Biochemist: The target is the polymerase beta nucleotidyltransferase domain-containing protein from Nitrosomonas.

Target sequence: MQSNDNPSLTQQLTTLLSHHPVIKLAILFGSRADPARTKHFGSDIDLAIMTGEPISSHFKMELMQAISTELDCPVDIVVVNDAPEPILGEILKGQRLLGDNNTYAQLLARHLLNTADFLPLRQRILKERRERWIQSY

Starting minibinder: SLYKKFMKLMKEFLSVVKYGDGNGGKEMEELIEEVVKYKKLIVEYSDDEEEIEEAKRMFSEFLGSL

Co-folded model of the target and the binder:
Amino acid sequence: MQSNDNPSLTQQLTTLLSHHPVIKLAILFGSRADPARTKHFGSDIDLAIMTGEPISSHFKMELMQAISTELDCPVDIVVVNDAPEPILGEILKGQRLLGDNNTYAQLLARHLLNTADFLPLRQRILKERRERWIQSY
Amino acid sequence: SLYKKFMKLMKEFLSVVKYGDGNGGKEMEELIEEVVKYKKLIVEYSDDEEEIEEAKRMFSEFLGSL
Repeated sequence: MQSNDNPSLTQQLTTLLSHHPVIKLAILFGSRADPARTKHFGSDIDLAIMTGEPISSHFKMELMQAISTELDCPVDIVVVNDAPEPILGEILKGQRLLGDNNTYAQLLARHLLNTADFLPLRQRILKERRERWIQSY
Repeated sequence: SLYKKFMKLMKEFLSVVKYGDGNGGKEMEELIEEVVKYKKLIVEYSDDEEEIEEAKRMFSEFLGSL
């Protein structure tokens, strides 16, 4: 089965977004990023952007309107500069449309530092194992 | 060993960040998932406290380099 929706959607989004140099990273996420899914009638486009400088709500609104008009589909834009967990984790599951490897890696590092997978439980386990190890010598 | 694989994966990820194409597909995503997977395996299952401490230190340095 040929997936025509995802390549066509990503190409159009990438072209539109590339006209805005303030956008340093863009990720398509949510249901529209899953190439295994049938295109959902009425489904919003979920788009995450990282900007090199703060953008106004006016700029964001105009960008959403321009994309929605061009693609004939509602667009929801998240500015990842301020995105909290768990939305940041969901964004990182998406498809990168543009942005260099360094910018993407910084977002990954922020996500890894934000998640609870390493401090409270790991420190307790390491402390307990370290004390046992020391006593056995 | 888990620790050797962990170190190799972090080195590969840094190489992709520094030298890779700007849209190299899923390679970065796959590498970071493997880095995190192996870190978790070392921290949760290793019997060697020195290995666990070194993995924690190296992961912190890895994240700080990004």

Structural biologist: All structures and binding effects here are computed predictions, not laboratory measurements.

Biochemist: In the first trial, is the binder swap I32L a gain, a loss or neutral?

Structural biologist: A predicted gain, and it becomes the current lead. Ile32, in the binder's second helix, rests against the target's Leu108 and Leu112. Leucine keeps both and adds Ala109, so its branching may suit this hydrophobic patch better. The binder also shifts, making and breaking other contacts: its Glu33 reaches target Leu112, for example, while its Glu29 loses a hydrogen bond to target Tyr104.

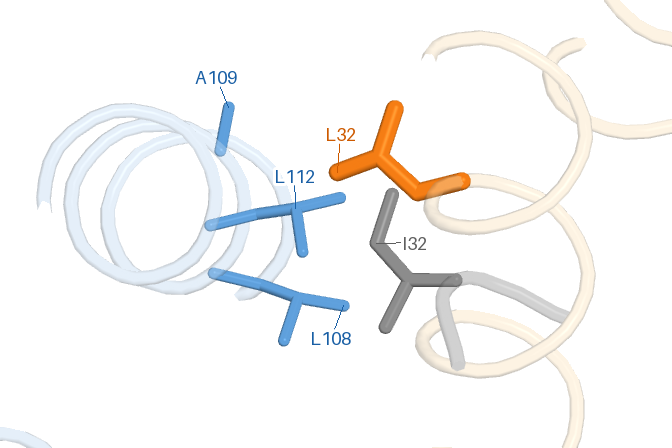
I32L, with the old side chain gray, the new one orange, and target Leu108, Ala109 and Leu112 blue. Dashes in these pictures mark polar contacts in a single prediction; the description keeps to bonds found in a majority of the models.

Biochemist: How would G20Q change the interaction with the target?

Structural biologist: It would be expected to weaken it, so the glycine stays. Either residue in this binder loop makes a backbone hydrogen bond to target Asn101, but glutamine moves the binder without adding a contact. The loop may prefer glycine's conformational freedom.

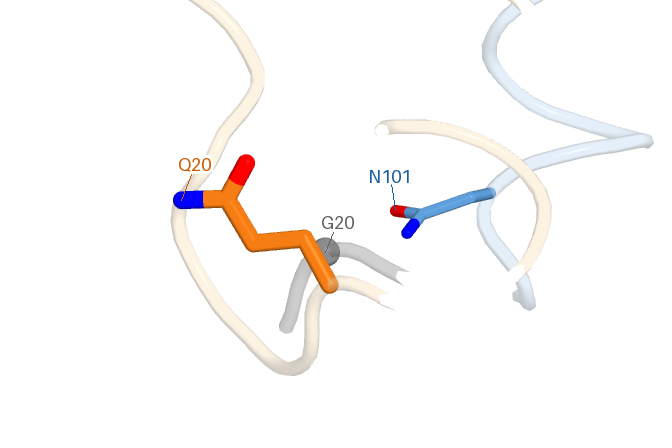
G20Q beside target Asn101.

Biochemist: Any binding benefit from D21P?

Structural biologist: No benefit and no harm are predicted, and the current lead stands. The binder loop's backbone hydrogen bond to target Asn101 survives when proline replaces Asp21, suggesting that the acidic side chain contributes little.

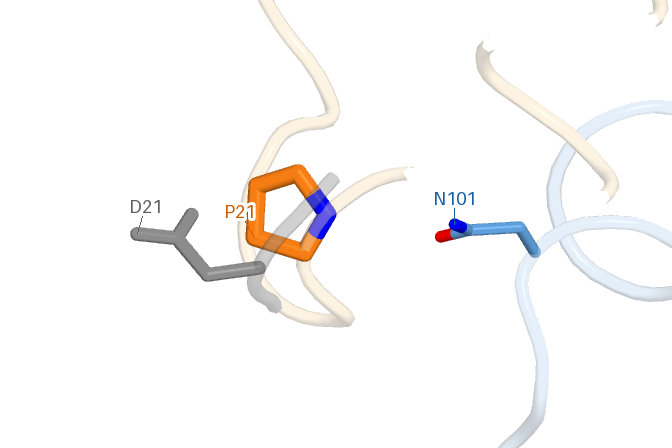
D21P with target Asn101.

Biochemist: Is G25Y harmful or helpful?

Structural biologist: Harmful, according to the prediction, so it is set aside. Gly25, in the binder's second helix, only grazes target Tyr104 and Leu108. Tyrosine lies against target Arg96 and hydrogen-bonds to it, but the binder repositions. Accommodating the ring may cost more than those contacts return.

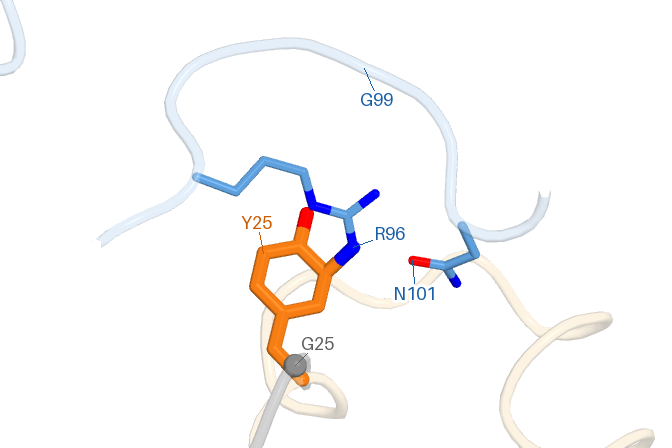
G25Y with target Arg96, Gly99 and Asn101, the old binder overlaid on the new pose.

Biochemist: Does L32W reduce binding to the target?

Structural biologist: Yes, predicted binding falls sharply, and the leucine is kept. Binder Leu32 fits against target Leu108, Ala109 and Leu112, whereas the tryptophan variant cannot be placed reliably. Tryptophan is hydrophobic too, but probably too large for this spot.

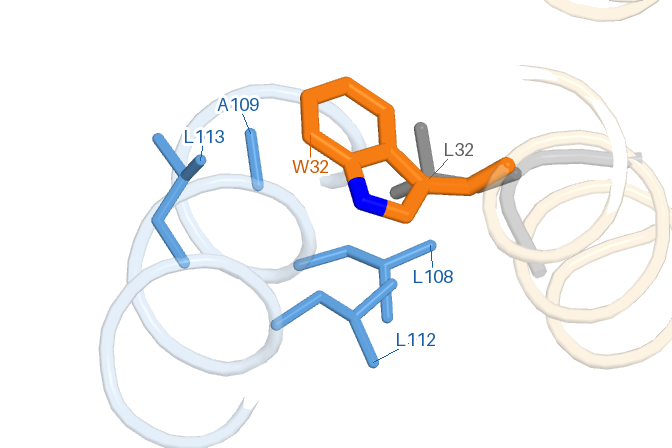
L32W with target Leu108, Ala109, Leu112 and Leu113.

Biochemist: Is G20L harmful or helpful to the complex?

Structural biologist: Very harmful, as modelled, so Gly20 remains in the binder. Its backbone bonds to target Asn101, but with leucine there is no trustworthy arrangement of the complex to inspect. A polar and a hydrophobic replacement both fare poorly, which fits a loop that needs glycine's flexibility or small size.

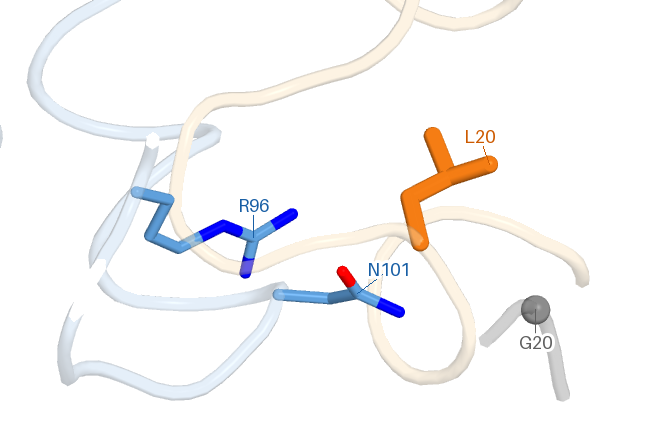
G20L superimposed on the earlier design's pose, with target Arg96 and Asn101.

Biochemist: Would you label E33D a gain, a loss or neutral?

Structural biologist: Neutral for predicted binding, leaving the current lead unchanged. Glu33, in the binder's second helix, leans on target Leu112, while the shorter aspartate makes no lasting contact. The binder shifts, and its Leu32 loses touch with target Ala109. Neither contact seems essential by itself.

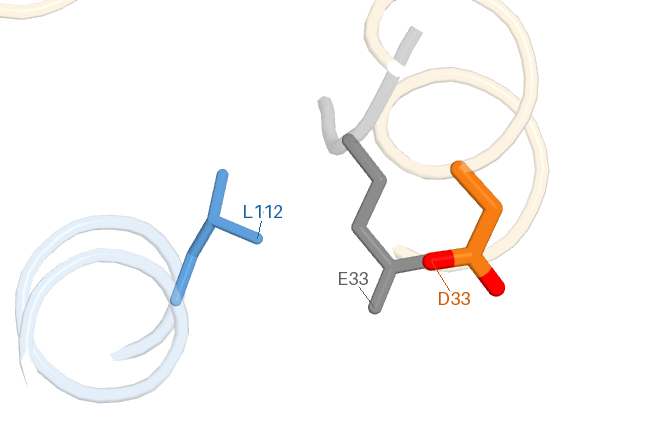
E33D near target Leu112.

Biochemist: What would G25D do to the interaction?

Structural biologist: It would strengthen it greatly, by the prediction, and this becomes the current lead. Where binder Gly25 hardly meets the target, aspartate forms a salt bridge with target Arg96 and sits against Tyr104. The binder adjusts, and its Met28 loses contact with target Ala105. A compact, negative side chain plausibly complements the positive arginine better than the bulky tyrosine does.

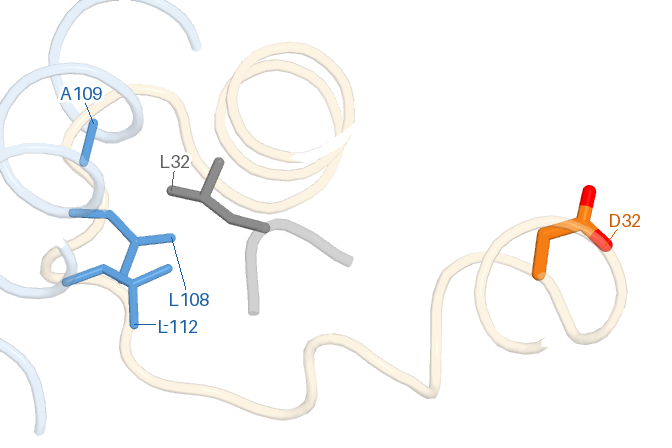
L32D superimposed on the earlier design's pose, with target Leu108, Ala109 and Leu112.

Biochemist: Before carrying that forward, take the trial that precedes it, L32D, made while the binder still has Gly25. Any binding benefit?

Structural biologist: None. It is a severe predicted liability and is dropped. Binder Leu32 contacts target Leu108, Ala109 and Leu112, but the aspartate variant has no dependable placement, probably because burying a charge on that patch is costly. The current lead therefore carries I32L and G25D.

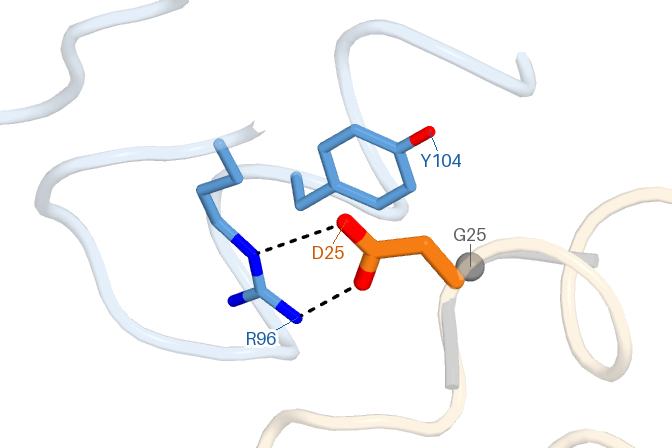
G25D with target Arg96 and Tyr104.

Biochemist: Is G20T helpful or harmful?

Structural biologist: Harmful in the prediction, so it is not kept. The loop retains its backbone hydrogen bond to target Asn101, and as the binder shifts, its Tyr45 gains one to target Arg122. Those contacts don't explain the loss, though a preference for glycine in the loop would.

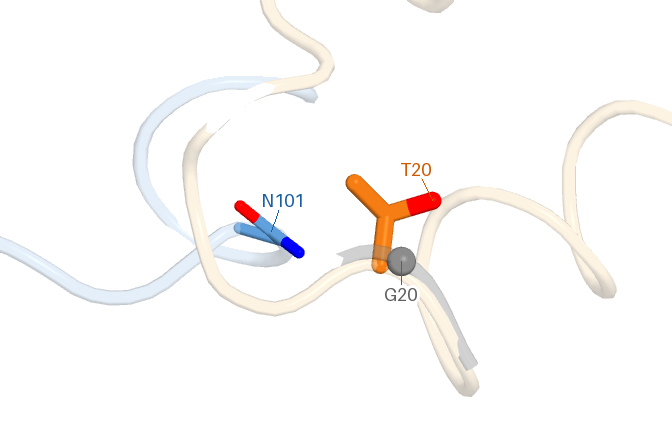
G20T with target Asn101, the old binder overlaid on the new pose.

Biochemist: Does D25N reduce binding?

Structural biologist: Yes, it reduces computed binding, and the binder keeps Asp25. Asparagine still rests on target Tyr104, but the salt bridge to target Arg96 becomes a hydrogen bond. Elsewhere, binder Met28 regains target Ala105 and binder Phe59 loses target Leu113. Since aspartate and asparagine are nearly the same size, the comparison points to the value of the charge.

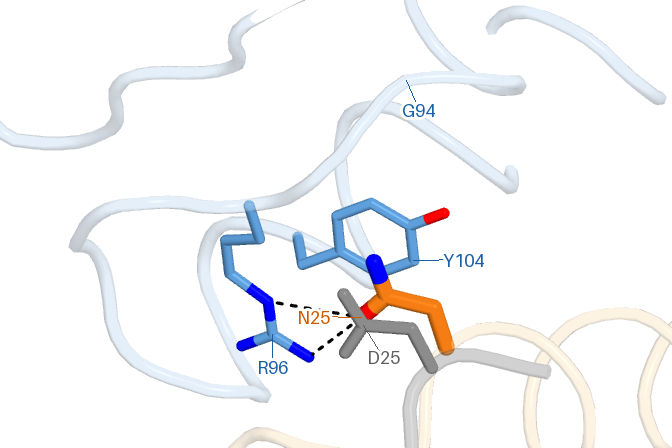
D25N with target Gly94, Arg96 and Tyr104.

Biochemist: Does M58N harm or help the complex?

Structural biologist: It is predicted to harm it badly, so the methionine stays. Neither residue at this site in the binder's third helix holds a contact with the target. Yet the binder moves, separating its Glu33 from target Leu112 and its Leu66 from target Ala105. The effect looks indirect: methionine may support the binder's fold, whereas asparagine is polar and less suited to helices.

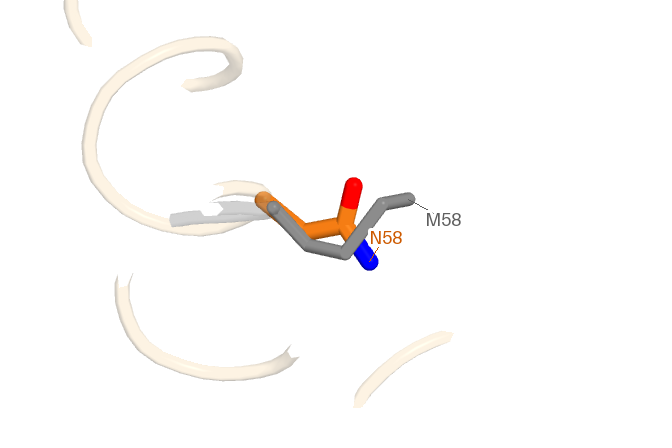
M58N, the old binder overlaid on the new pose, with no target residue near enough to draw.

Biochemist: Is F13Y a gain, a loss or neutral?

Structural biologist: A large predicted loss, and the current lead stands. Phe13, in the binder's first helix, presses against target Ala105. With tyrosine, the binder's position becomes uncertain. The only addition is a hydroxyl, which may lack room or a hydrogen-bonding partner in these nonpolar surroundings.

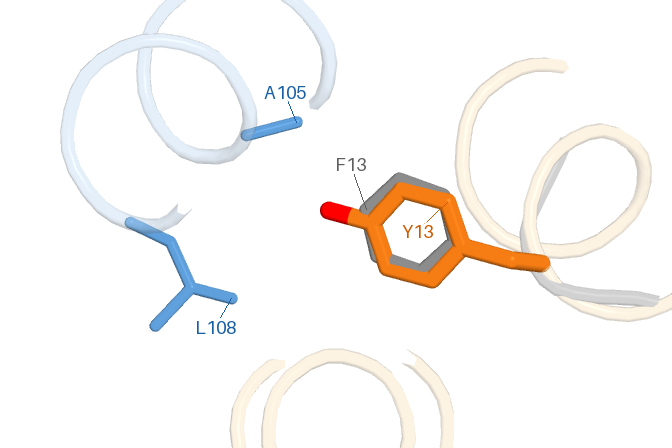
F13Y superimposed on the earlier design's pose, with target Ala105 and Leu108.

Biochemist: How would M28F affect the interaction?

Structural biologist: It would be expected to weaken it greatly, so it is left out. Met28, in the binder's second helix, lies against target Asn101 and Tyr104, while phenylalanine yields no convincing docked arrangement. A flexible methionine can presumably settle where a rigid ring cannot.

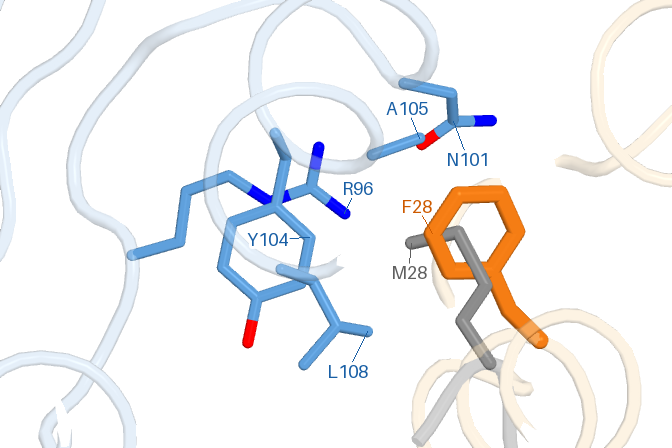
M28F with target Arg96, Asn101, Tyr104, Ala105 and Leu108.

Biochemist: Any benefit to binding from V36I?

Structural biologist: Yes, a predicted benefit, and the swap joins the current lead. Val36, in the binder's second helix, only brushes target Leu112. With isoleucine, the binder resettles and this side chain packs against both Leu112 and Leu113 of the target. The extra carbon seems to supply the reach to cover those leucines.

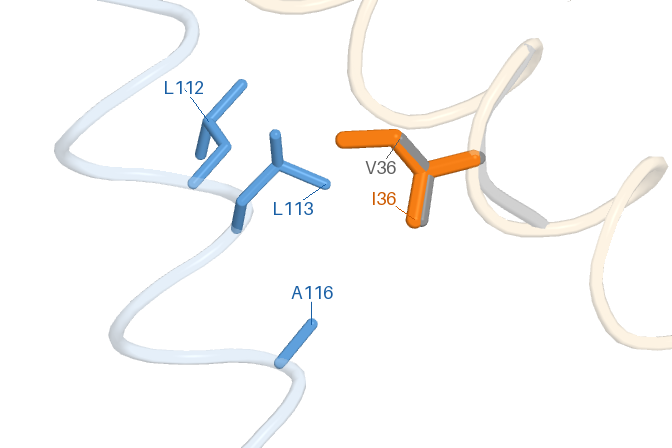
V36I with target Leu112, Leu113 and Ala116, the old binder overlaid on the new pose.

Biochemist: Is I36K harmful or helpful?

Structural biologist: Very harmful, going by the prediction, so the isoleucine is retained. Binder Ile36 covers target Leu112 and Leu113, but the lysine variant finds no well-defined position on the target. Its positive charge is probably a poor match for that greasy surface.

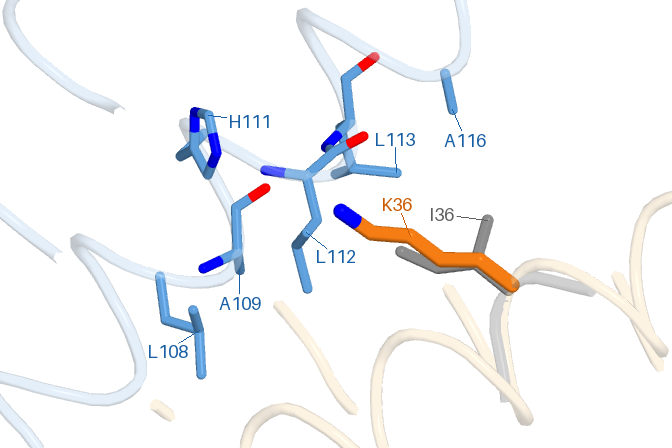
I36K superimposed on the earlier design's pose, with target residues including Leu112, Leu113 and Ala116.

Biochemist: Does E33Y reduce binding to the target?

Structural biologist: No, predicted binding holds about level, and the current lead keeps Glu33. Tyrosine preserves the contact with target Leu112 and extends to Ala116 and Phe118. Binder Lys37 also meets target Phe118, and binder Leu41 meets target Leu121. The contacts don't explain why this broader interface brings no gain.

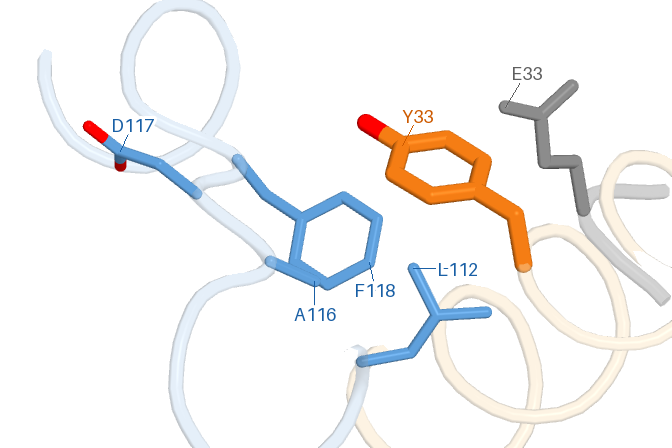
E33Y with target Leu112, Ala116, Asp117 and Phe118.

Biochemist: Is M28W harmful or helpful to the complex?

Structural biologist: Strongly harmful, as modelled, and it is not adopted. In the current lead, Met28 touches target Asn101, Tyr104 and Ala105. Tryptophan keeps Asn101 and Tyr104 but loses Ala105 as the binder is displaced. Together with phenylalanine, it suggests that this site accommodates aromatic bulk poorly.

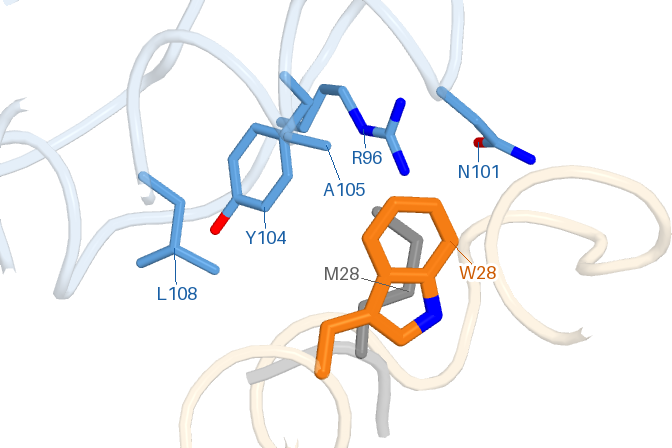
M28W with target Arg96, Asn101, Tyr104, Ala105 and Leu108.

Biochemist: Which design is best overall?

Structural biologist: The one combining I32L, G25D and V36I. It is predicted to bind far better than the starting design, and its interface is modelled with confidence.

Final sequence: SLYKKFMKLMKEFLSVVKYGDGNGDKEMEELLEEVIKYKKLIVEYSDDEEEIEEAKRMFSEFLGSL

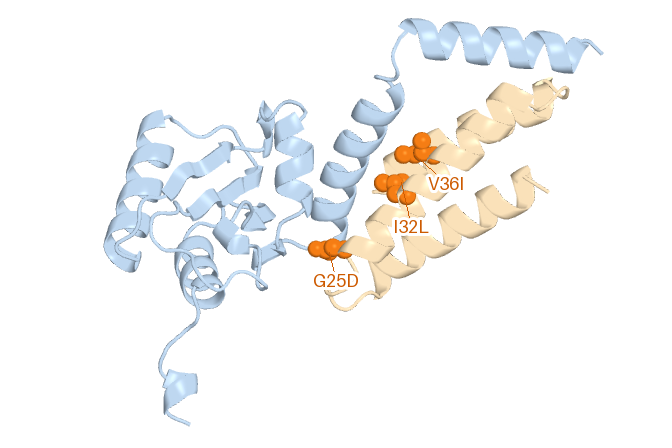
The whole final complex, with the target pale blue, the binder pale orange and side chains that differ from the start as orange spheres.

Biochemist: What does this target want from a binder?

Structural biologist: The predictions favor medium-sized hydrophobic side chains along the target's helical face. Binder Leu32 covers target Leu108, Ala109 and Leu112, binder Ile36 reaches target Leu112 and Leu113, and the binder's flexible Met28 fits against target Asn101, Tyr104 and Ala105. Beside that patch, they favor a short, negative side chain, binder Asp25, paired with target Arg96.

They also favor keeping the binder's Phe13 against target Ala105, its Gly20 in the loop by target Asn101, and its Met58, despite that residue's lack of steady contact. Binder positions 21 and 33 tolerate the swaps tried. The binder changes to avoid are aromatic bulk at 25, 28 or 32, aspartate at 32, lysine at 36, a hydroxyl on Phe13 and a side chain at 20. Matching size and charge to each site appears to matter more than simply adding contacts.